Side-chain changes in a minibinder against an acyl carrier protein

The target is an acyl carrier protein from Burkholderiales: MSNVENKVGAITLEQVAEVVAKRFKLKIERIVEEATLEELGFDSLSQVDLALLLEKKLDIKIPDAELAKINSIGDILQFANAELV

The starting design is a 93-residue helical minibinder: SPKERLERMMRILRKINEKLAEFEDVDVDEQVEDVEDEEGRELLRFVLKDPEGRKMIKQMVRIFKEARKSGRVDFVIRVMAQEMLKFIARKSQ

Predicted structure:
Amino acid sequence: MSNVENKVGAITLEQVAEVVAKRFKLKIERIVEEATLEELGFDSLSQVDLALLLEKKLDIKIPDAELAKINSIGDILQFANAELV
Amino acid sequence: SPKERLERMMRILRKINEKLAEFEDVDVDEQVEDVEDEEGRELLRFVLKDPEGRKMIKQMVRIFKEARKSGRVDFVIRVMAQEMLKFIARKSQ
């Protein structure tokens, strides 16, 4: 379980879920850490769309090479929070 | 060759996106004629007949605008070209 409550600048599931649910018109309860991008209906084009959205809204910068390794919402959270030392 | 087909599609899609990105509200039906490249207009007419194709074009333009700000245009255009070739293959069968 991610412990994000007390860290300034930590990216939470709630922040990601709100942004993703709004853009892609997904039910917010479907956006949980174990949810895969494939299960949520993402293909290659929408994954790029997602990467750009995360950069714009949450300042999460996922390099092109790393995007192929992102398979779940949890992977996004792990990547985003790993940048915080 | 497959590589040449991909590169040609990349050039076509770059021209389409550059033109359509000039507009705040993309009305793809009205803006087909504004695309100066004949190959691009032909592609758009084919794609816009399909509701999924129309949605795909609107998503591509939105992505292109953001990719320009992020310096990721070349990568994004390649993904777009690959997906367009898949779309054409599915809809031509």
């Amino acid at each position: 379980m991610s412990n994000v409550e007390n860290k300034v600048g930590a990216i939470t599931l709630e922040q990601v879920a709100e942004v993703v649910a709004k853009r892609f018109k997904l039910k917010i309860e479907r956006i949980v850490e174990e949810a895969t991008l494939e299960e949520l209906g993402f293909d290659s084009l929408s994954q790029v769309d997602l990467a750009l959205l995360l950069e714009k809204k949450l300042d999460i910068k996922i390099p092109d090479a790393e995007l192929a390794k992102i398979n779940s919402i949890g992977d996004i959270l792990q990547f985003a929070n790993a940048e915080l030392v | 060759s497959p590589k040449e087909r991909l590169e040609r599609m990349m050039r076509i899609l770059r021209k389409i996106n550059e033109k359509l990105a000039e507009f705040e509200d993309v009305d793809v039906d009205e803006q087909v004629e504004d695309v100066e490249d004949e190959e691009g207009r032909e592609l758009l007419r084919f794609v816009l007949k399909d509701p999924e194709g129309r949605k795909m074009i609107k998503q591509m333009v939105r992505i292109f605008k953001e990719a320009r700000k992020s310096g990721r245009v070349d990568f994004v255009i390649r993904v777009m070209a690959q997906e367009m070739l898949k779309f054409i293959a599915r809809k031509s069968q």

The site on the target is mostly helical. It offers a hydrophobic patch made of L45, V48, L52 and L67, with S44 and S46 alongside. Around the patch lie the acidic D43, D49, E55 and D64, the basic R23 and K56, and a loop carrying I62 and P63. The binder meets this surface with its fourth and fifth helices.

All structures and binding changes here come from a computer model's assessment of each variant, and none is measured. Each step makes one or two substitutions in the baseline, the best design up to that point.

We begin with E83L. Binder E83, in helix 5, rests against target S44 and near the like-charged D43. Introducing E83L is predicted to lower binding sharply. The leucine contacts target S44 and L45, but elsewhere binder R72 loses its salt bridge to target D64, and binder F75 and Q59 lose their contacts with target V48 and D49. Removing a repulsion looks attractive, yet here it seems to shift the wider interface.

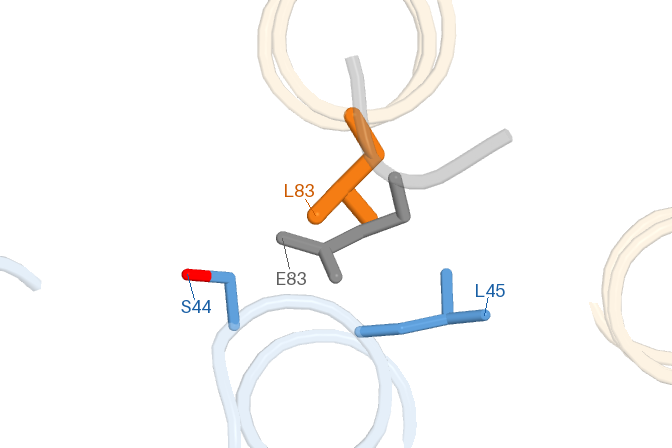
E83L beside target S44 and L45, with the old side chain in gray, the new one in orange and target residues in blue. In every panel, a dashed line is a polar contact in that particular model; the text follows the consensus of the predictions, so the two can differ.

Next is L43V, in binder helix 3, where the leucine has no lasting contact with the target. When it is introduced, predicted binding is essentially unchanged. Valine also stays clear of the target, and the binder apparently tolerates the smaller side chain. The baseline keeps L43.

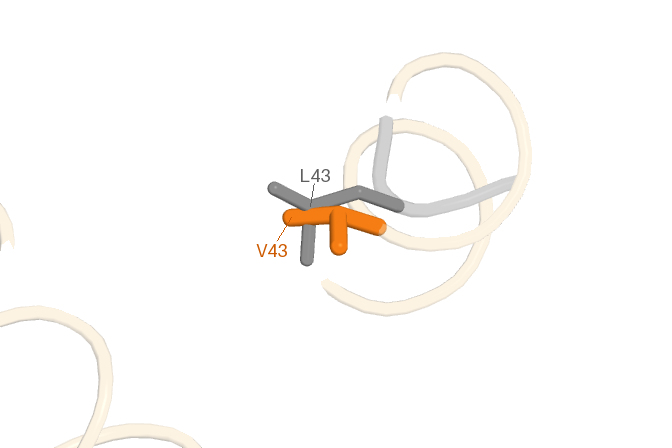
L43V, with no target residue near enough to be drawn.

Now consider R72M. Binder R72, in helix 5, forms salt bridges with target E55 and D64 and a hydrogen bond to the backbone of target I62. Following R72M, the complex shows impaired binding in the model. Methionine lies against target L52 but makes none of those polar interactions. A hydrophobic contact is probably poor compensation at such an acidic spot.

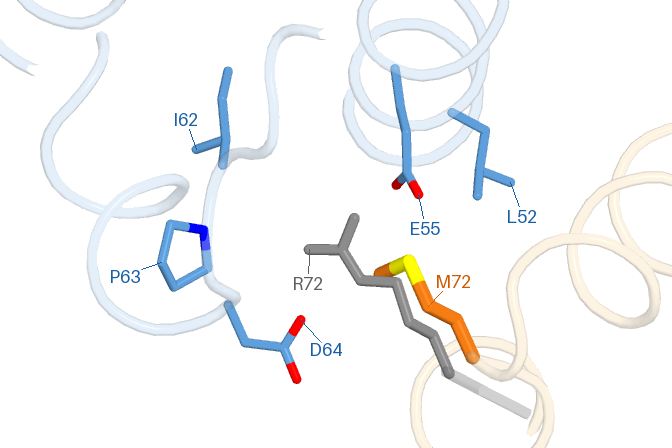
R72M with target L52, E55, I62, P63 and D64.

The next step pairs A67Q with R72K. Binder A67, in helix 4, only grazes target L52, while R72 engages the two acids and the loop backbone. With this pair, the design likely ranks below the baseline as a binder. Lysine keeps the arginine's polar partners and glutamine contacts target L52, while binder E66 leaves target L52 and K56 for R23. The cost could lie in that rearrangement or in lysine's smaller hydrogen-bonding group; the pair cannot tell us which.

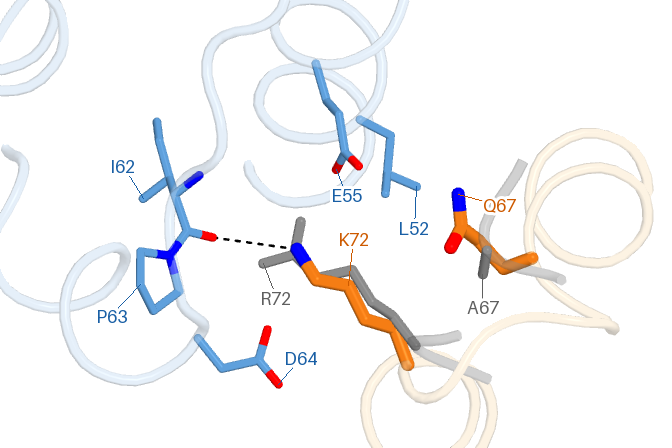
R72K and A67Q with target L52, E55, D64 and the I62–P63 loop.

A67G and M80F replace binder residues that lightly touch target L52 and L45, respectively. Here is how this variant fares: it is predicted to bind much worse. The phenylalanine, in helix 5, settles against target L45, while binder M60 and I63 lose their hold on it and Q59 loses its hydrogen bond to target D49. The ring may crowd out its neighbors, and glycine may loosen helix 4.

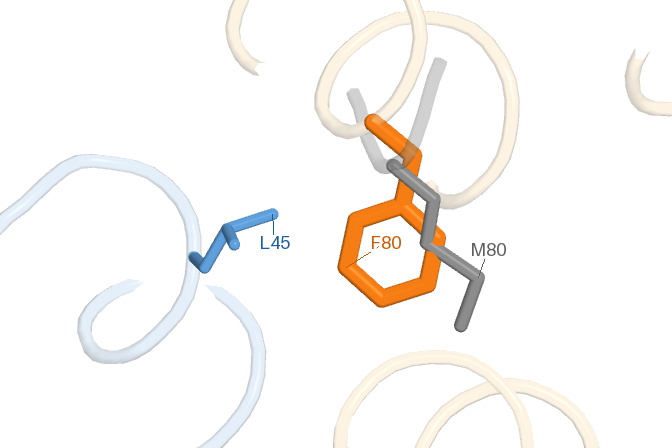
M80F next to target L45.

M60Q changes a methionine in binder helix 4 that leans on target L45. Introducing it is expected to lower binding. Glutamine still reaches that leucine, and binder M80 joins it there, though the bond from binder Q59 to target D49 disappears. A polar amide is probably a poorer partner for leucine than methionine is.

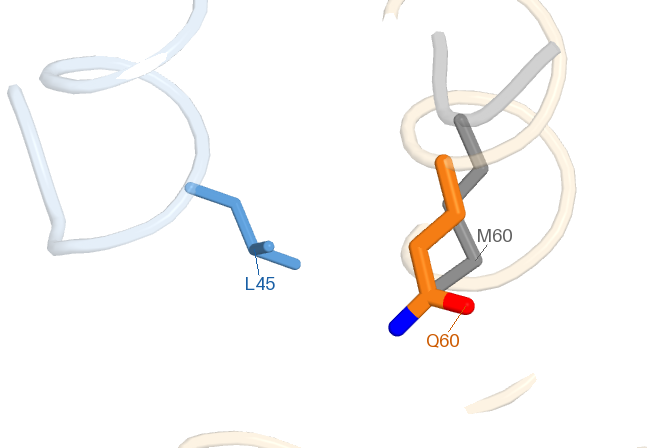
M60Q next to target L45.

R72E reverses the charge of the binder residue that bridges target E55 and D64. When it is introduced, computed binding is greatly weakened. The salt bridges and backbone hydrogen bond vanish, and the glutamate sits close to target E55. Attraction has become repulsion, which plausibly explains why this costs more than neutral methionine does.

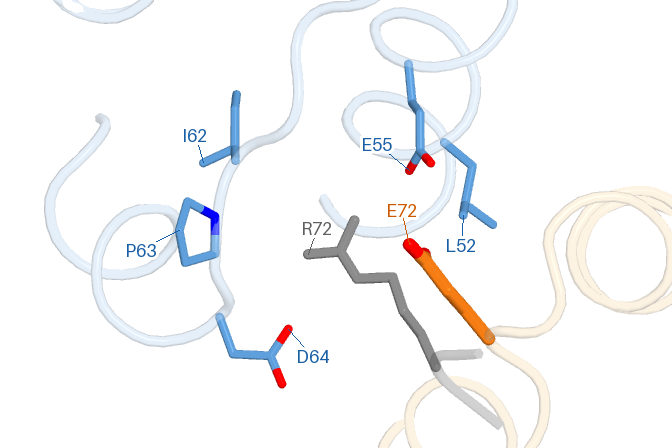
R72E among target L52, E55, I62, P63 and D64.

S70A removes a hydroxyl in binder helix 4 that hydrogen bonds to target E55. Following this substitution, the complex shows improved binding in the model, and S70A enters the baseline. Alanine only brushes target L52 and E55, but binder V76 now meets target V48, and binder E83 moves away from target D43 and against L45. Alanine favors helices and may let the binder seat better. Notice that the gain comes despite losing both the serine's hydrogen bond and the one from binder Q59 to target D49.

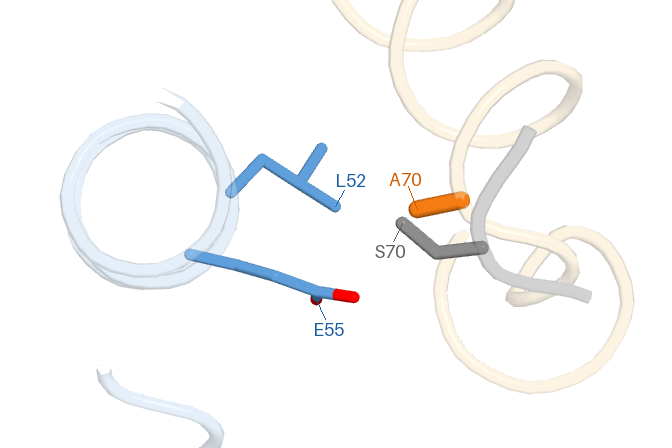
S70A near target L52 and E55.

Next come D34E and Q59R. Binder D34, in helix 2, makes no stable target contact, and Q59, in helix 4, lies against target L45. With both substitutions, the design likely ranks alongside the baseline as a binder, and neither is kept. E34 stays off the interface, while R59 retains the L45 contact and adds a salt bridge to target D43 and a hydrogen bond to target S46. Exposed polar interactions compete with water, which may be why they bring no net gain.

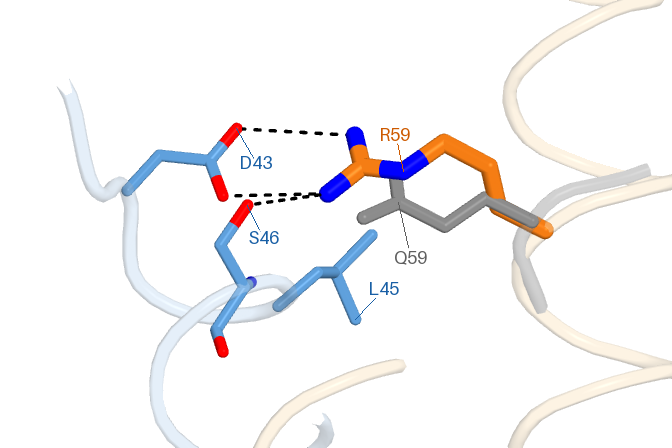
Q59R with target D43, L45 and S46.

I63V and R72L alter the binder's helix 4 isoleucine, which covers target L45 and D49, and its arginine at the acidic pair. This variant is predicted to bind far worse. Valine keeps the isoleucine's partners, but leucine merely skims target L52 and D64, and binder F75 and V76 slip off target L67 and V48. Given R72M, the lost polar network is a likely contributor, though the smaller valine may add to the damage.

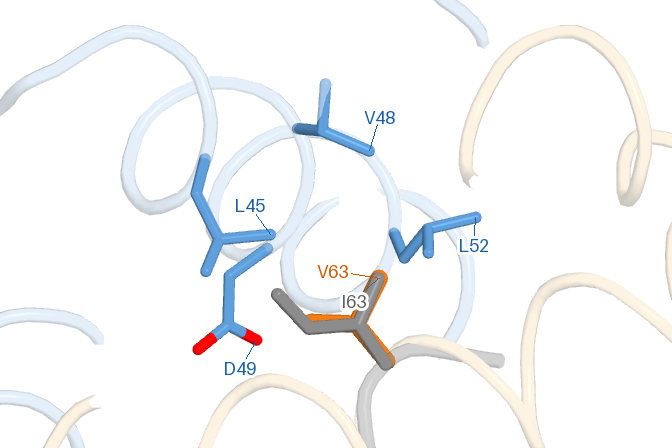
I63V with target L45, V48, D49 and L52.

F75I replaces a ring in binder helix 5 that spans target V48, D64 and L67. Introducing it should lower binding, by the model's account. Isoleucine keeps only the contact with target D64. It is hydrophobic too, but apparently too short to reach the valine and leucine.

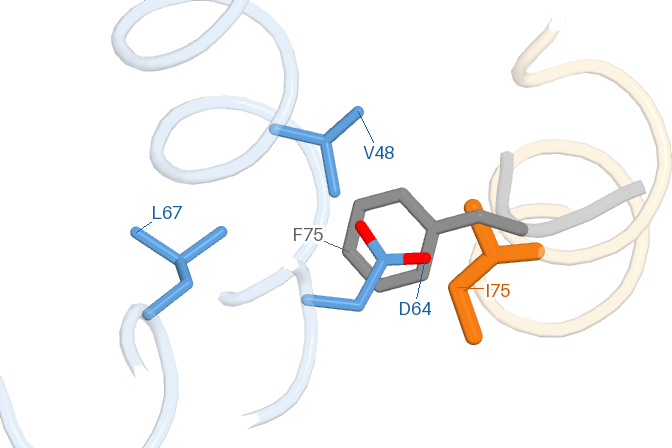
F75I with target V48, D64 and L67.

Now M60K is combined with R72E, changing the binder's methionine on target L45 and its arginine between target E55 and D64. When they are introduced, predicted binding is severely weakened. The model cannot place this binder reliably, so no new contacts can be described. R72E was already very costly alone, and a charge against target L45 may compound the problem.

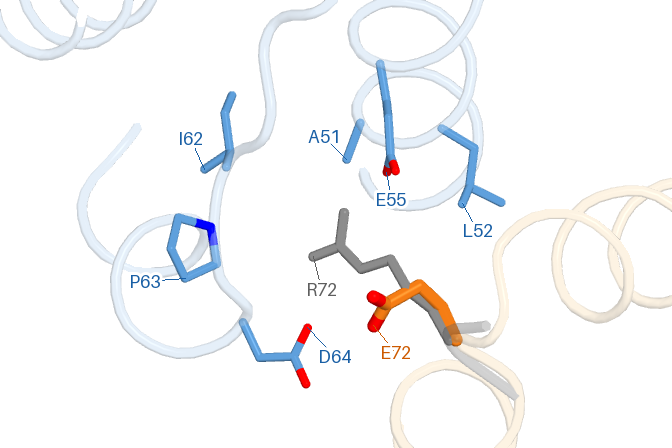
R72E, with the variant laid onto the earlier design's pose, near target E55, I62 and D64.

M56N and E83K come next. Binder M56, in helix 4, just reaches target L45, while E83 now contacts that leucine and hydrogen bonds to target S44. Following these substitutions, the complex shows impaired predicted binding. Asparagine remains marginal, and lysine gives up target S44 for a salt bridge with D43. Binder M60 and V76 also come away from target L45 and V48. The lost packing may outweigh the new charge pair, though we cannot assign it to either substitution.

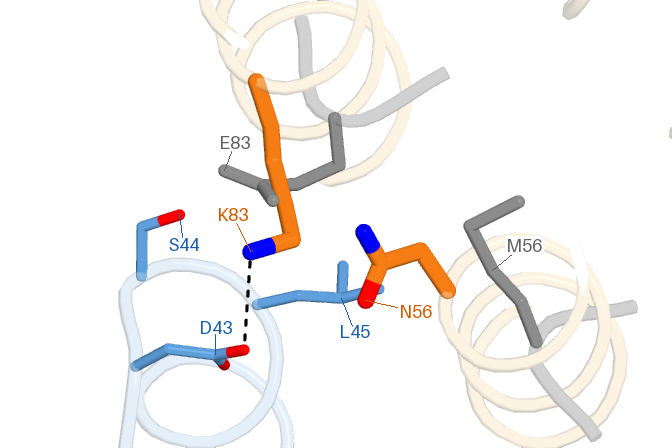
E83K and M56N with target D43, S44 and L45.

A70S with M80F changes a binder alanine that brushes target L52 and E55 and a methionine at the edge of target L45. With this pair, the design likely ranks below the baseline as a binder. The serine does not recover its hydrogen bond to target E55, and the phenylalanine again contacts target L45. Undoing S70A could account for the decline, so the ring's own effect remains uncertain.

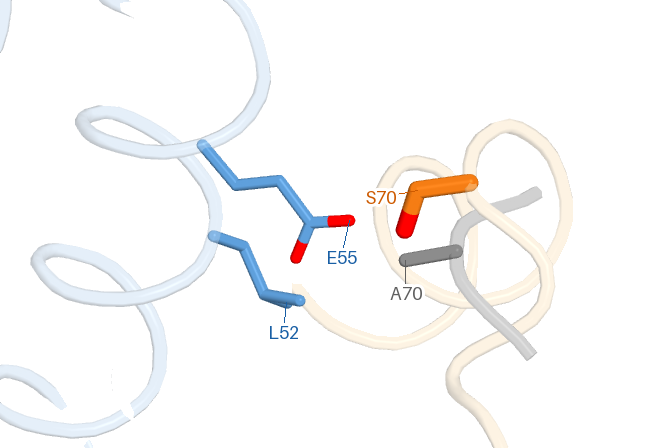
A70S near target L52 and E55.

Consider N17L with R62H. Binder N17, in helix 1, is off the interface. Binder R62, in helix 4, forms a salt bridge with target D49 but sits near the like-charged R23. This variant is predicted to bind better, and both substitutions enter the baseline. Histidine gives up the salt bridge, instead lying against target R23 and hydrogen bonding to it, and binder I63 gains target V48. A mostly neutral ring plausibly relieves the repulsion. L17 makes no target contact, but could contribute through the binder's fold.

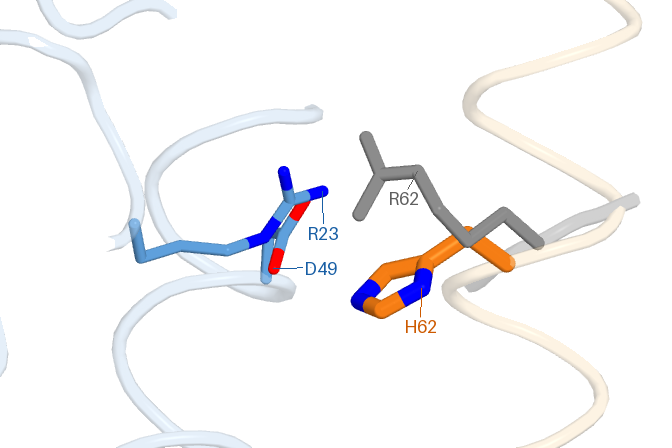
R62H with target R23 and D49.

F75L returns to the binder ring spanning target V48, D64 and L67. Introducing it is predicted to lower binding. Like isoleucine, leucine keeps only target D64, and new contacts from binder R72 to target L52 and binder V76 to target V48 do not make up the difference. This strengthens the inference that the ring's reach matters.

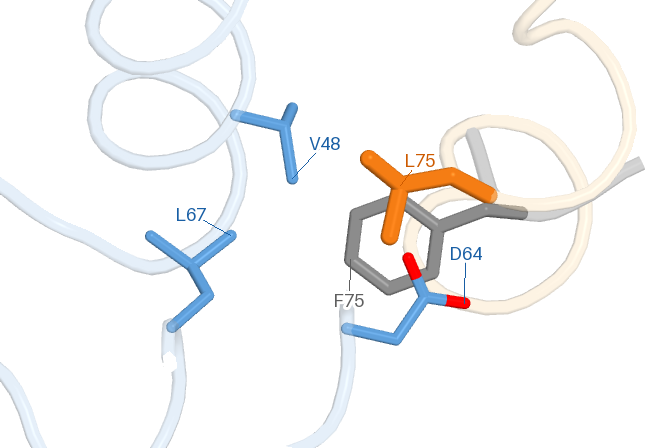
F75L with target V48, D64 and L67.

M56L alters the binder methionine on the fringe of target L45. When it is introduced, modelled binding stays about the same, and the baseline keeps methionine. Leucine touches just as lightly, although binder V79 gains a contact with target L45. This peripheral position seems to accept either hydrophobic side chain.

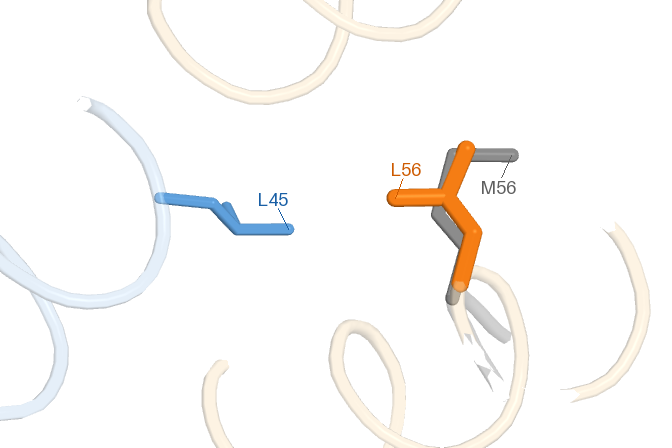
M56L near target L45.

K19R is now paired with F75L. Binder K19, in helix 1, has no persistent target contact, while F75 covers target V48, D64 and L67. Following these substitutions, the complex shows greatly impaired binding in the model. Leucine again holds only target D64, and binder E66 loses target L52. R19 stays away from the target, so the contacts do not clearly explain why the drop exceeds that of F75L alone.

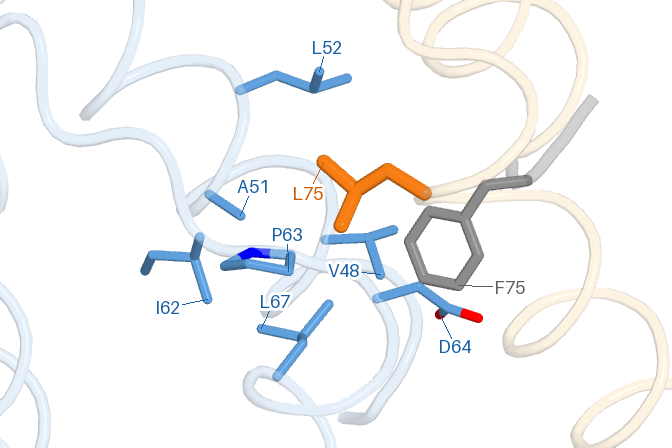
F75L with target V48, L52, D64, L67 and their neighbors.

Q59R and V76L change two lightly engaged binder residues: Q59 now grazes target L45, S46 and D49, and V76, in helix 5, grazes target V48 and L52. With these substitutions, the design likely ranks far below the baseline as a binder. Arginine contacts target L45 and bridges to D43, and leucine presses on target V48. Since Q59R was tolerated earlier, crowding by the leucine is a reasonable suspicion, but the baseline has changed since then and the contacts do not settle it.

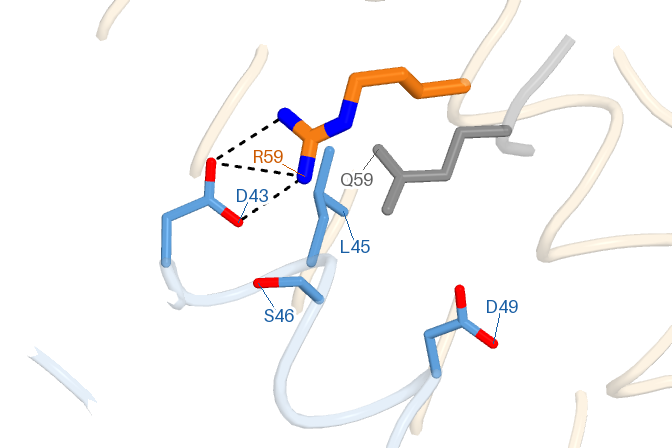
Q59R with target D43, L45, S46 and D49.

The best design overall carries N17L, R62H and S70A. It is predicted to bind far better than the starting design, and the model is confident in its interface.

Its sequence is: SPKERLERMMRILRKILEKLAEFEDVDVDEQVEDVEDEEGRELLRFVLKDPEGRKMIKQMVHIFKEARKAGRVDFVIRVMAQEMLKFIARKSQ

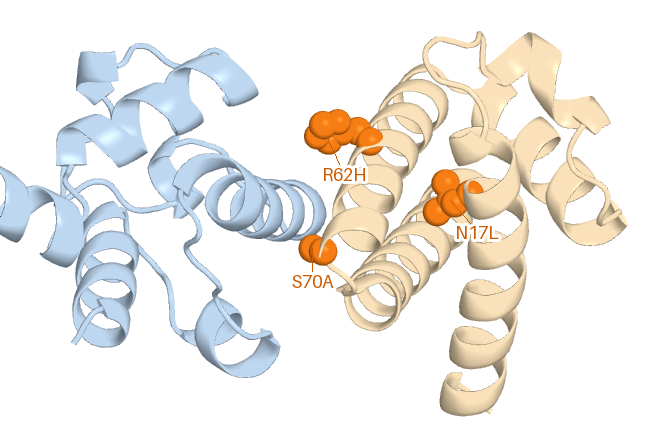
The whole final complex, with the target in pale blue, the binder in pale orange and the side chains that differ from the start as orange spheres.

What does this target want from a binder? The predictions favor arginine at binder position 72, joining target E55, D64 and the I62 backbone, and phenylalanine at 75, reaching target V48 and L67. They favor hydrophobic cover over target L45 and V48, supplied by binder M60, I63 and V79. At the rim, they favor alanine over serine at binder position 70 and, at least together with L17, histidine at 62 facing target R23. Binder E83 is best left against target S44 and L45, and the best design also retains binder E66, which contacts target L52 and pairs with K56.

The predictions disfavor a neutral or, above all, acidic residue at binder position 72, a shorter aliphatic side chain at 75, and polar replacements at 60. Extra bulk at 76 or 80 deserves caution, although it appears only in paired substitutions. Added salt bridges to target D43 bring no predicted gain in these variants, so judge a new contact by what happens to the rest of the interface.